# Editing a nanobody against 4-hydroxybenzoyl-CoA thioesterase

The surface this nanobody covers is a patch of β-strands with a helix at one side, on 4-hydroxybenzoyl-CoA thioesterase from Actinomycetota. It presents a mixture of charged side chains, nonpolar side chains and accessible backbone.

Target sequence: MSYVHTLRVRYGECDMQRVVFNANYFAYCDDAVDTWTRFALADELKKAGTTTDLHAVGFDFMLKTTQLTWHSPVKFGDTLDMKCEVSRWGNSSFDVAINGVVNGDSRFDAVITYVSVDPVTQRPAPIPTIVKEALSQ

Starting nanobody: QVQLVESGGGLVQAEGSLRLSCLVSGDYDDNNNMGWYRQAPGKQREFVARIFGDGSIKYADSVRGRFTISKDNSKKTLYLQMGSLQPEDTAVYYCRLLAYGSYWGQGTQVTVSS

Here is the predicted structure of the unmutated complex.
Amino acid sequence: MSYVHTLRVRYGECDMQRVVFNANYFAYCDDAVDTWTRFALADELKKAGTTTDLHAVGFDFMLKTTQLTWHSPVKFGDTLDMKCEVSRWGNSSFDVAINGVVNGDSRFDAVITYVSVDPVTQRPAPIPTIVKEALSQ
Amino acid sequence: QVQLVESGGGLVQAEGSLRLSCLVSGDYDDNNNMGWYRQAPGKQREFVARIFGDGSIKYADSVRGRFTISKDNSKKTLYLQMGSLQPEDTAVYYCRLLAYGSYWGQGTQVTVSS
Repeated sequence: MSYVHTLRVRYGECDMQRVVFNANYFAYCDDAVDTWTRFALADELKKAGTTTDLHAVGFDFMLKTTQLTWHSPVKFGDTLDMKCEVSRWGNSSFDVAINGVVNGDSRFDAVITYVSVDPVTQRPAPIPTIVKEALSQ
Repeated sequence: QVQLVESGGGLVQAEGSLRLSCLVSGDYDDNNNMGWYRQAPGKQREFVARIFGDGSIKYADSVRGRFTISKDNSKKTLYLQMGSLQPEDTAVYYCRLLAYGSYWGQGTQVTVSS
């Protein structure tokens, strides 16, 4: 089963029409991927003495491109489920597909392209095998 | 726009073999997540196998060792070689490509008689 990140839409995330303001979808997706990567790598992070620091396992990543298609609005008070799955492995890049669902209805689809970077140099680097294994579950 | 068309389904005796094909057309990345799912009558659609362009492959436990997923990028075709088929493998099989959301084929029926 794909990783599912769940949140409840709060008042401050919505615009005047009581729907989520477009910029906050990017924040939702970022939170989902950040949480997913740390969940998926939890064992390796623990061996390295941390719960959050991806640098400790030789990994970091930077957002390159986000594409998002809205199907219908997410609204104040909704419980939003974001299904996360890797849609493409490149050499030093990868895509995460996110499907946002409320009450079984698809509300948006996003694809985020990330670049794997060396934590020290911050230059593109091949995706570590442990990361590919963790996110392909 | 991406389109997927499955073929190769049919009726086969238990312990038999079938090869499913999925012709993919449109603009997509060869490295995208592609796979096979199946849906038996009265059941939810379930994962069968997945392949990426870098050679990463995963199988459902129920088919490991019996099914082989592969692809031929020059023919834009995804394959599922199914061996040692059993009646419980009877289902509609769907090809999937994951990119901006999921693209699905129409499905192909596989029926395994005892």

All structures and binding effects here are computed, and none comes from an experiment. Residues are numbered sequentially along each chain, without an antibody numbering scheme.

At the start, the binder's CDR1 loop lies along target residues Glu85 to Arg88. CDR2 meets the target's Val86, Trp89 and helical Lys132, while CDR3 reaches from target Glu85 across to Gln67 and Val111. Each variant is built on and compared with the best design so far, called the template.

## N33D+D54Q

N33D+D54Q is predicted to be severely damaging. In the template, binder Asn33 in CDR1 hydrogen-bonds to the target's Glu85 side chain and Val86 backbone, and pairs backbone to backbone with Ser87. Binder Asp54 in CDR2 rests against target Trp89 and forms a salt bridge with Lys132.

The variant has no reliable placement on the target. Aspartate would put a negative charge beside target Glu85, and glutamine would remove the charge facing Lys132. Either could contribute, so the cause is unresolved.

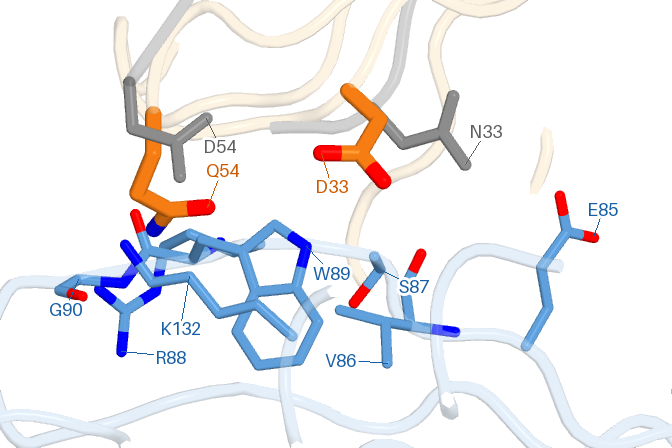
N33D+D54Q laid onto the template's pose near target Glu85, Ser87, Trp89 and Lys132, with old side chains gray, new ones orange and target residues blue. In every panel, a dashed line is a polar contact in that particular model; the description keeps to bonds found in a majority of the models.

## D29S+A99S

The pair D29S+A99S is expected to hurt badly. Binder Asp29 in CDR1 forms a salt bridge with target Arg88, whereas binder Ala99 in CDR3 only grazes the target's Ser87, Ala97 and Val111. With both serines present, the binding geometry is uncertain. Losing the charge pair is one plausible cost, and placing a hydroxyl near nonpolar side chains is another.

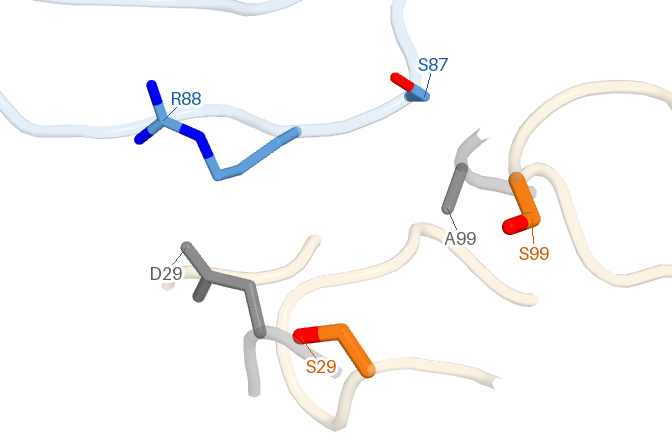
D29S+A99S with target Ser87 and Arg88.

## N33I+G101E

For N33I+G101E, the predicted damage is large, and no dependable complex emerges. Isoleucine cannot supply the side-chain hydrogen bonding of binder Asn33 along the target strand. Binder Gly101 in CDR3 just brushes target Asp109, so glutamate there could bring like charges together while restricting the loop's backbone. The two effects cannot be separated.

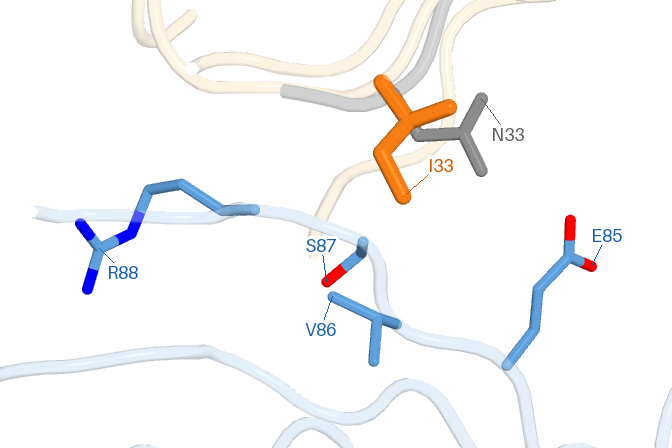
N33I superimposed on the template's pose beside target Glu85, Val86, Ser87 and Arg88.

## N33A+Y100G

N33A+Y100G is expected to hurt. Alanine removes the amide of binder Asn33, and glycine removes the CDR3 tyrosine ring that lies against target Gln67 and Val111. The variant's contacts cannot be assigned with confidence. Lost hydrogen bonding, lost packing and a more flexible loop are all possible reasons.

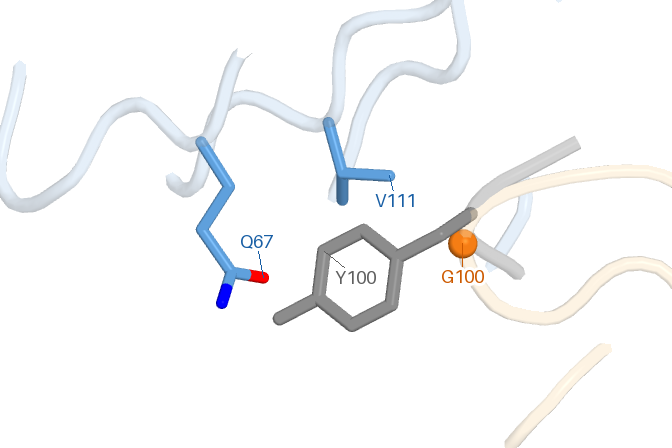
Y100G with target Gln67 and Val111.

## L98I+Y100F

Together, the CDR3 edits L98I+Y100F are predicted to be highly damaging. Binder Leu98 sits against target Glu85, Ser87 and Ala97, with binder Tyr100 nearby on target Gln67 and Val111. Isoleucine moves the side-chain branch closer to the backbone, and phenylalanine drops the hydroxyl. These are conservative changes, yet the pose becomes unreliable, suggesting that at least one of the positions is sensitive to fine detail.

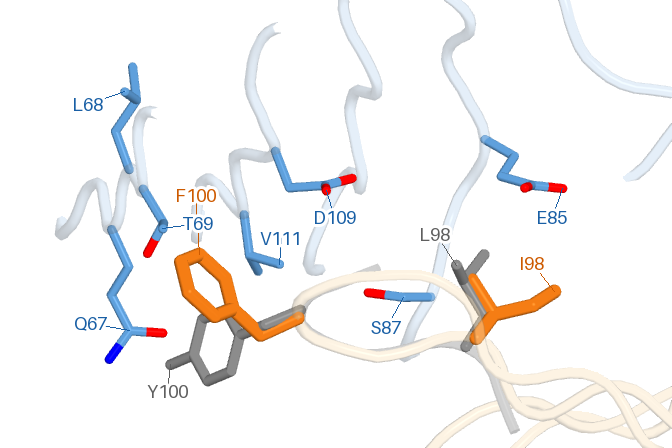
L98I+Y100F among target Gln67, Thr69, Glu85, Ser87, Asp109 and Val111.

## L98F

On its own, L98F is expected to hurt greatly. An aromatic ring replaces the binder leucine that fits against target Glu85, Ser87 and Ala97, and the model no longer places the nanobody convincingly. Both side chains are hydrophobic, so the likely problem is shape: a larger, flat ring may not fit this close to the strands.

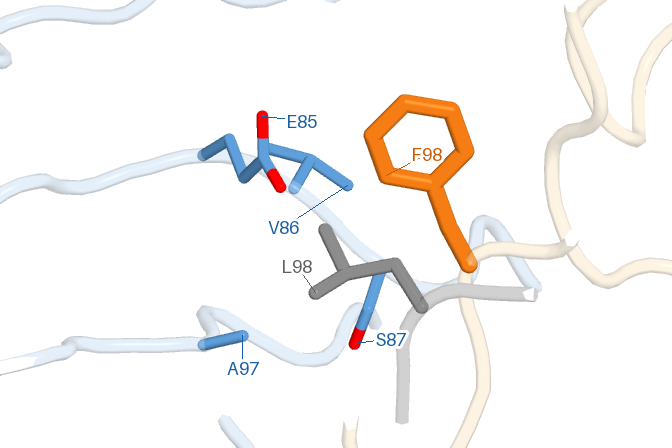
L98F beside target Glu85, Val86, Ser87 and Ala97.

## R50L

The CDR2 edit R50L is predicted to be very damaging. Binder Arg50 makes only marginal contact with target Glu85, Ser136 and Gln137, yet the leucine variant lacks a trustworthy pose. Such light contacts do not explain the size of the loss. Arginine may offer useful positive charge near target Glu85, or it may support the binder's own loops.

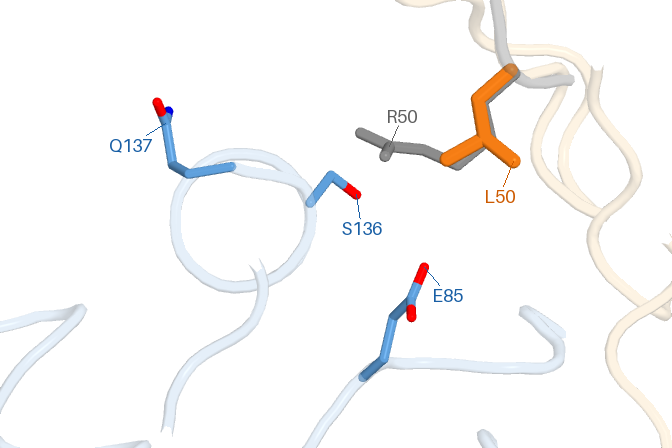
R50L overlaid on the template's pose with target Glu85, Ser136 and Gln137.

## F52Y+S56L

F52Y+S56L, both in CDR2, is expected to help. Binder Phe52 lies against target Val86 and Trp89. Tyrosine keeps that packing and adds a hydrogen bond to the Val86 backbone. Binder Ser56 has no persistent target contact, while its leucine replacement lightly touches target Trp89, Lys132, Glu133 and Ser136.

A ring tipped with a hydroxyl seems well suited to a spot where nonpolar surface adjoins accessible backbone, and leucine may add some cover over the helix. Neither edit can take sole credit. Both are carried forward in the new template.

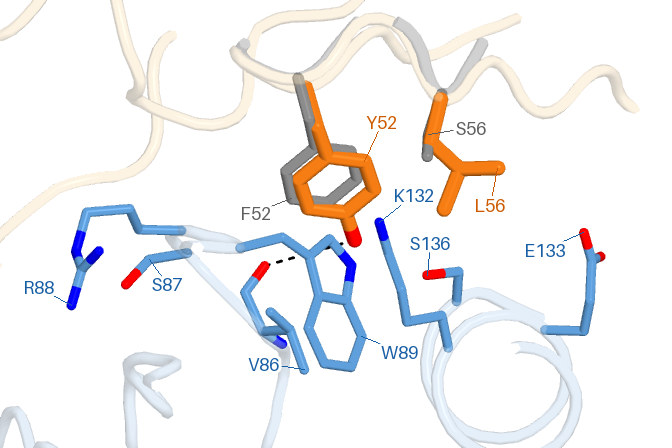
F52Y+S56L with target Val86, Trp89, Lys132, Glu133 and Ser136.

## N31H+L98F

Heavy damage is predicted for N31H+L98F. Binder Asn31 in CDR1 leans on target Arg88, and binder Leu98 still meets target Glu85, Ser87 and Ala97. Putting rings at both positions leaves the complex poorly defined. L98F is already strongly unfavorable alone and could account for this result, so little can be inferred about histidine.

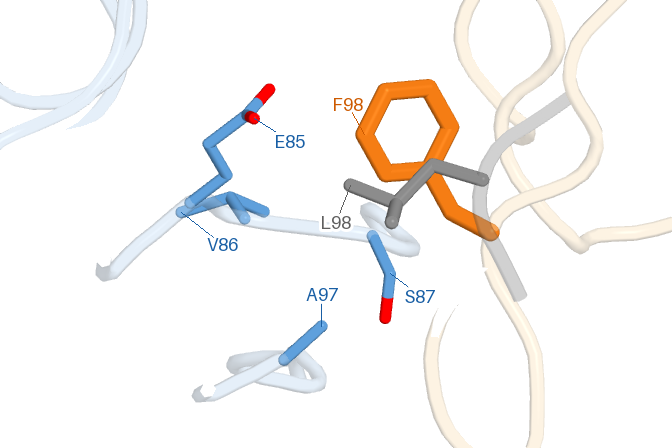
The L98F edit of this pair, with target Glu85, Val86, Ser87 and Ala97.

## R50Y+D54W

R50Y+D54W is expected to hurt severely. In the current template, binder Arg50 forms a salt bridge with target Glu85 and a hydrogen bond to the Ser136 backbone, while binder Asp54 pairs with target Lys132. The variant replaces both charges with bulky aromatics and has no credible docked position. Lost charge pairing, crowding or both may be responsible.

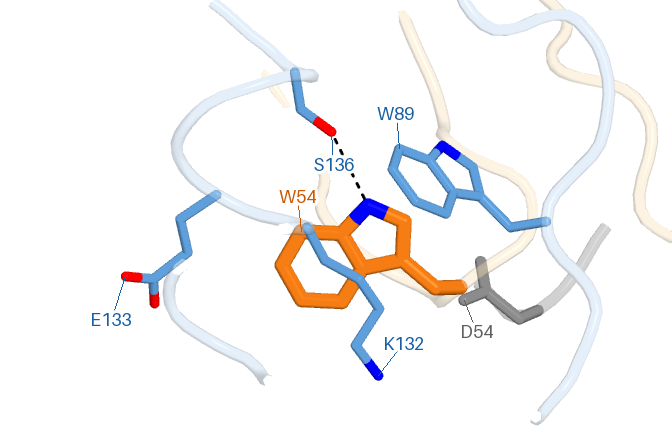
D54W near target Trp89, Lys132, Glu133 and Ser136.

## R50W

As a single edit, R50W is predicted to be strongly damaging. Tryptophan cannot reproduce the salt bridge from binder Arg50 to target Glu85, and its rigid ring may not reach the Ser136 backbone in the same way. Its own contacts remain uncertain. Taken with R50L, this suggests that hydrophobic bulk is a poor substitute for a long, positively charged side chain here.

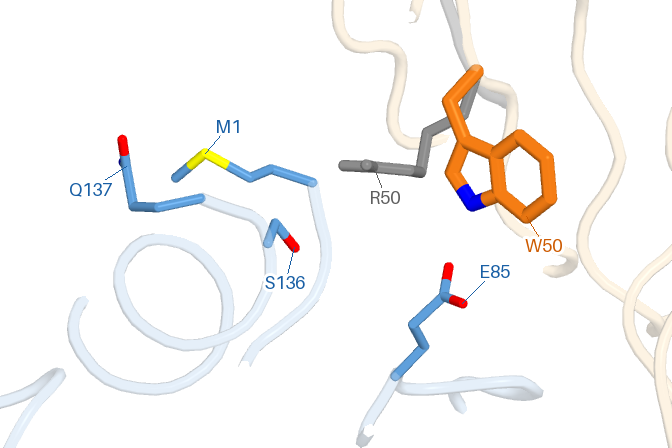
R50W with target Met1, Glu85, Ser136 and Gln137.

## D54E

D54E is predicted to be advantageous. Binder Asp54 has a salt bridge with target Lys132, but glutamate, longer by one methylene, makes no lasting target contact. Binder Arg50 also loses its salt bridge with target Glu85. Meanwhile, binder Lys58 in CDR2 comes to rest against target Gln137 and hydrogen-bonds to its backbone.

The edited residue's contacts do not explain the gain, which may come from a small shift in how CDR2 sits. D54E joins F52Y and S56L in the template.

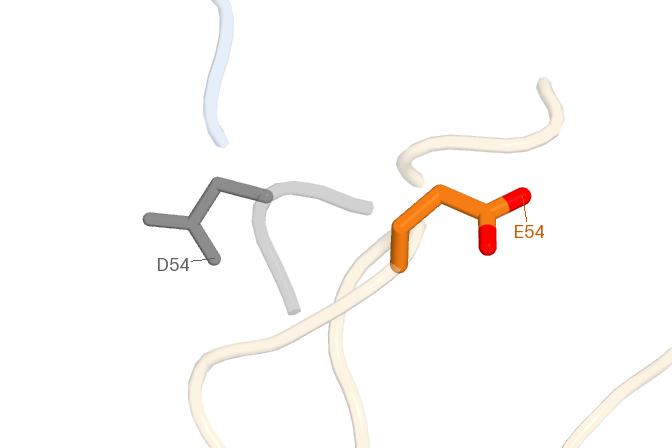
D54E with the previous binder laid onto the new pose and no target residue close enough to be drawn.

## R96K

The CDR3 edit R96K is expected to hurt. Binder Arg96 forms a salt bridge with target Glu85, whereas lysine scarcely reaches that residue. Since the positive charge is retained, the loss probably reflects geometry. Arginine is longer, and its flat guanidinium group matches a carboxylate well. The template keeps arginine.

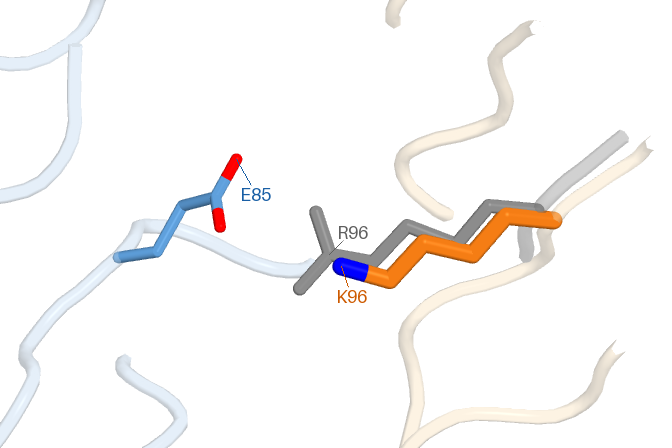
R96K with target Glu85.

## N33D

Taken alone, N33D is predicted to be severely damaging. Binder Asn33 still hydrogen-bonds to target Glu85 and the backbone of Val86 and Ser87, while the aspartate variant cannot be placed reliably. The two side chains are almost the same size, which points to chemistry as the cause. Aspartate lacks the amide's hydrogen-bond donor and probably repels target Glu85. This edit could also account for the earlier N33D+D54Q result.

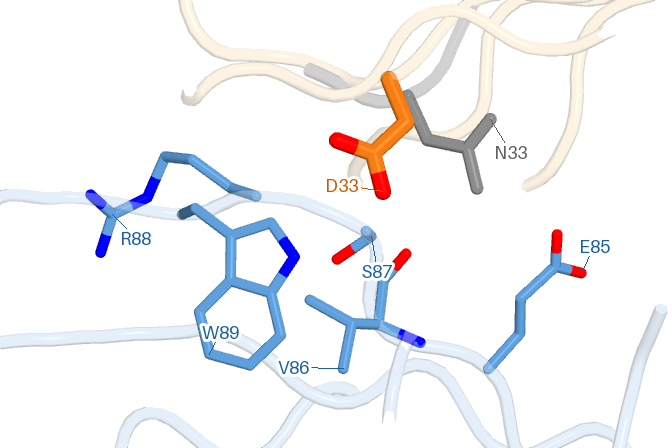
N33D set onto the template's pose along target Glu85 to Trp89.

## Y52N+Y100W

Y52N+Y100W is expected to hurt a great deal. Binder Tyr52 supplies packing against target Val86 and Trp89, along with its backbone hydrogen bond. In this template, binder Tyr100 lies across target Gln67, Thr69, Asp109, Ala110 and Val111, hydrogen-bonding to the Thr69 side chain and the backbone of Thr69 and Asp109.

The variant's binding mode is unresolved. Asparagine may be too short to replace the first ring, or tryptophan too large to replace the second.

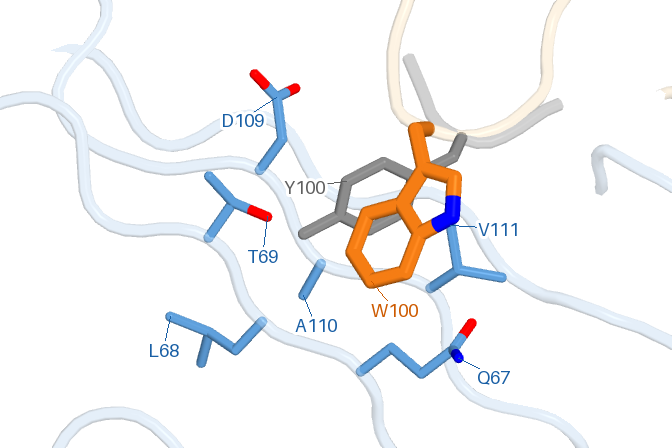
Y100W among target Gln67, Thr69, Asp109, Ala110 and Val111.

## N31A

N31A is predicted to be tolerated, with essentially no change. Binder Asn31 now only skims target Ser87, Arg88 and Trp89. Alanine settles against target Arg88, while elsewhere binder Leu56 loses its packing with target Ser136. The amide appears dispensable at this CDR1 position, but removing it brings no clear benefit, and the edit is not carried forward.

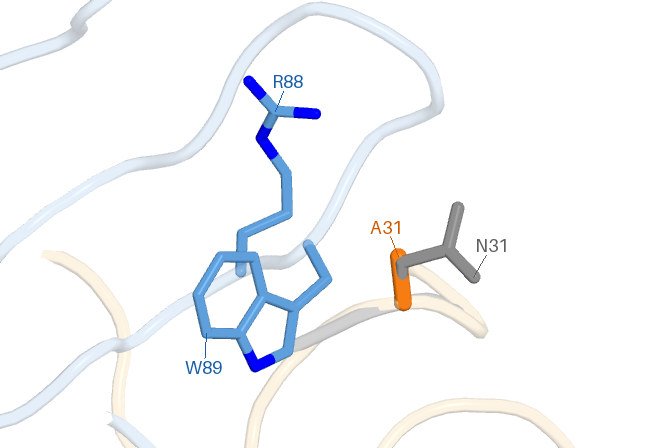
N31A beside target Arg88 and Trp89.

## Y100L

The edit Y100L is expected to help. Leucine keeps the binder's packing against target Gln67, Asp109, Ala110 and Val111, but gives up tyrosine's hydrogen bonds and its contact with Thr69. Elsewhere, binder Lys58 gains contact with target Met1 and loses its hydrogen bond to the Gln137 backbone.

A compact aliphatic side chain may fit this patch better, and tyrosine's hydrogen bonds may do little more than repay the cost of taking its hydroxyl out of water. Y100L enters the template.

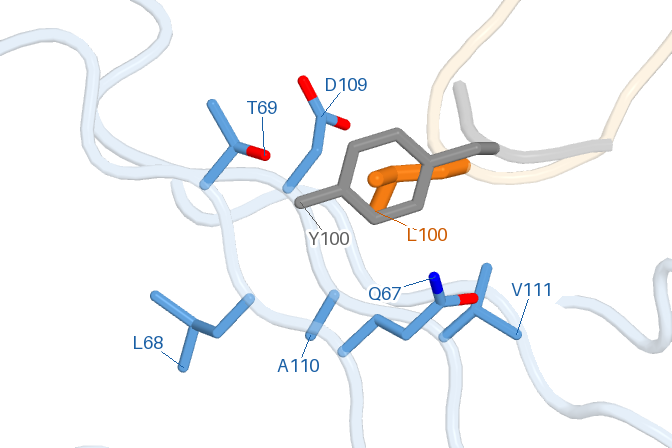
Y100L with target Gln67, Thr69, Asp109, Ala110 and Val111.

## K58R

For K58R, the predicted effect is neutral. Binder Lys58 lies against target Met1 and Gln137, whereas arginine hydrogen-bonds to the target's Ser136 backbone. Binder Arg50 regains its salt bridge with target Glu85, and the binder's framework residue Phe47 loses contact with target Met1. These exchanges appear to balance, and the template retains lysine.

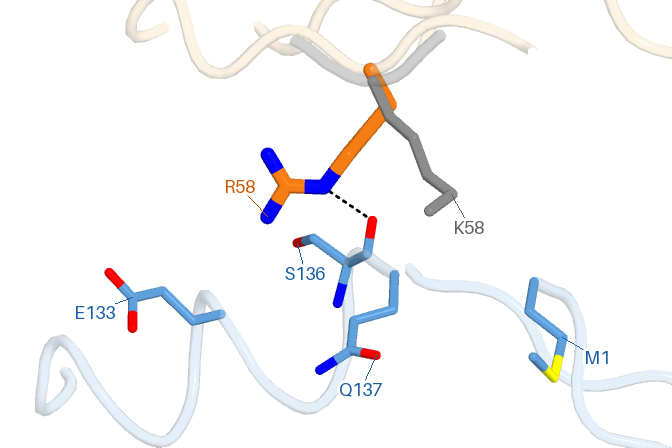
K58R near target Met1, Glu133, Ser136 and Gln137.

## F52Y+D54E+S56L+Y100L

The best design overall carries F52Y+D54E+S56L+Y100L. This combination is predicted to be strongly advantageous relative to the starting nanobody, and its interface is modelled with confidence.

Final sequence: QVQLVESGGGLVQAEGSLRLSCLVSGDYDDNNNMGWYRQAPGKQREFVARIYGEGLIKYADSVRGRFTISKDNSKKTLYLQMGSLQPEDTAVYYCRLLALGSYWGQGTQVTVSS

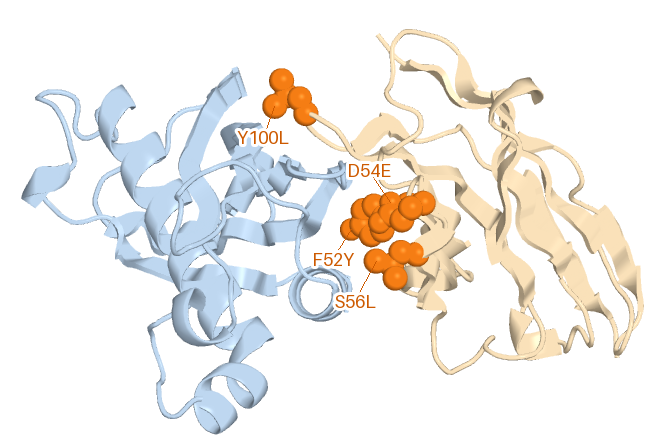
The whole final complex, with the target pale blue, the binder pale orange and the side chains that differ from the start shown as orange spheres.

## What this target wants from a binder

The predictions favor a close polar match to the target strand from Glu85 to Trp89. Binder Asn32 and Asn33 hydrogen-bond to its backbone, and binder Asn33 and Arg96 engage target Glu85. Among the residues tried, single edits support a neutral amide at binder position 33, arginine at 50 and 96, and leucine at 98, where the side chain lies against the strands.

Around that center, the favored binder has Tyr52 against target Val86 and Trp89, and Leu56 against target Ser136, although their benefit is seen only as a pair. Leucine is preferred to tyrosine at binder position 100, over the target's Gln67 and Asp109 to Val111. Glutamate is preferred to aspartate at binder position 54 despite having no stable target partner. Binder positions 31 and 58 allow some freedom, accepting alanine and arginine respectively.

The predictions argue against a negative charge at binder position 33, hydrophobic replacements for Arg50, lysine at 96 and phenylalanine at 98. They also caution against judging an edit by its polar contacts alone, since the edits at binder positions 54 and 100 each give some up while improving computed binding.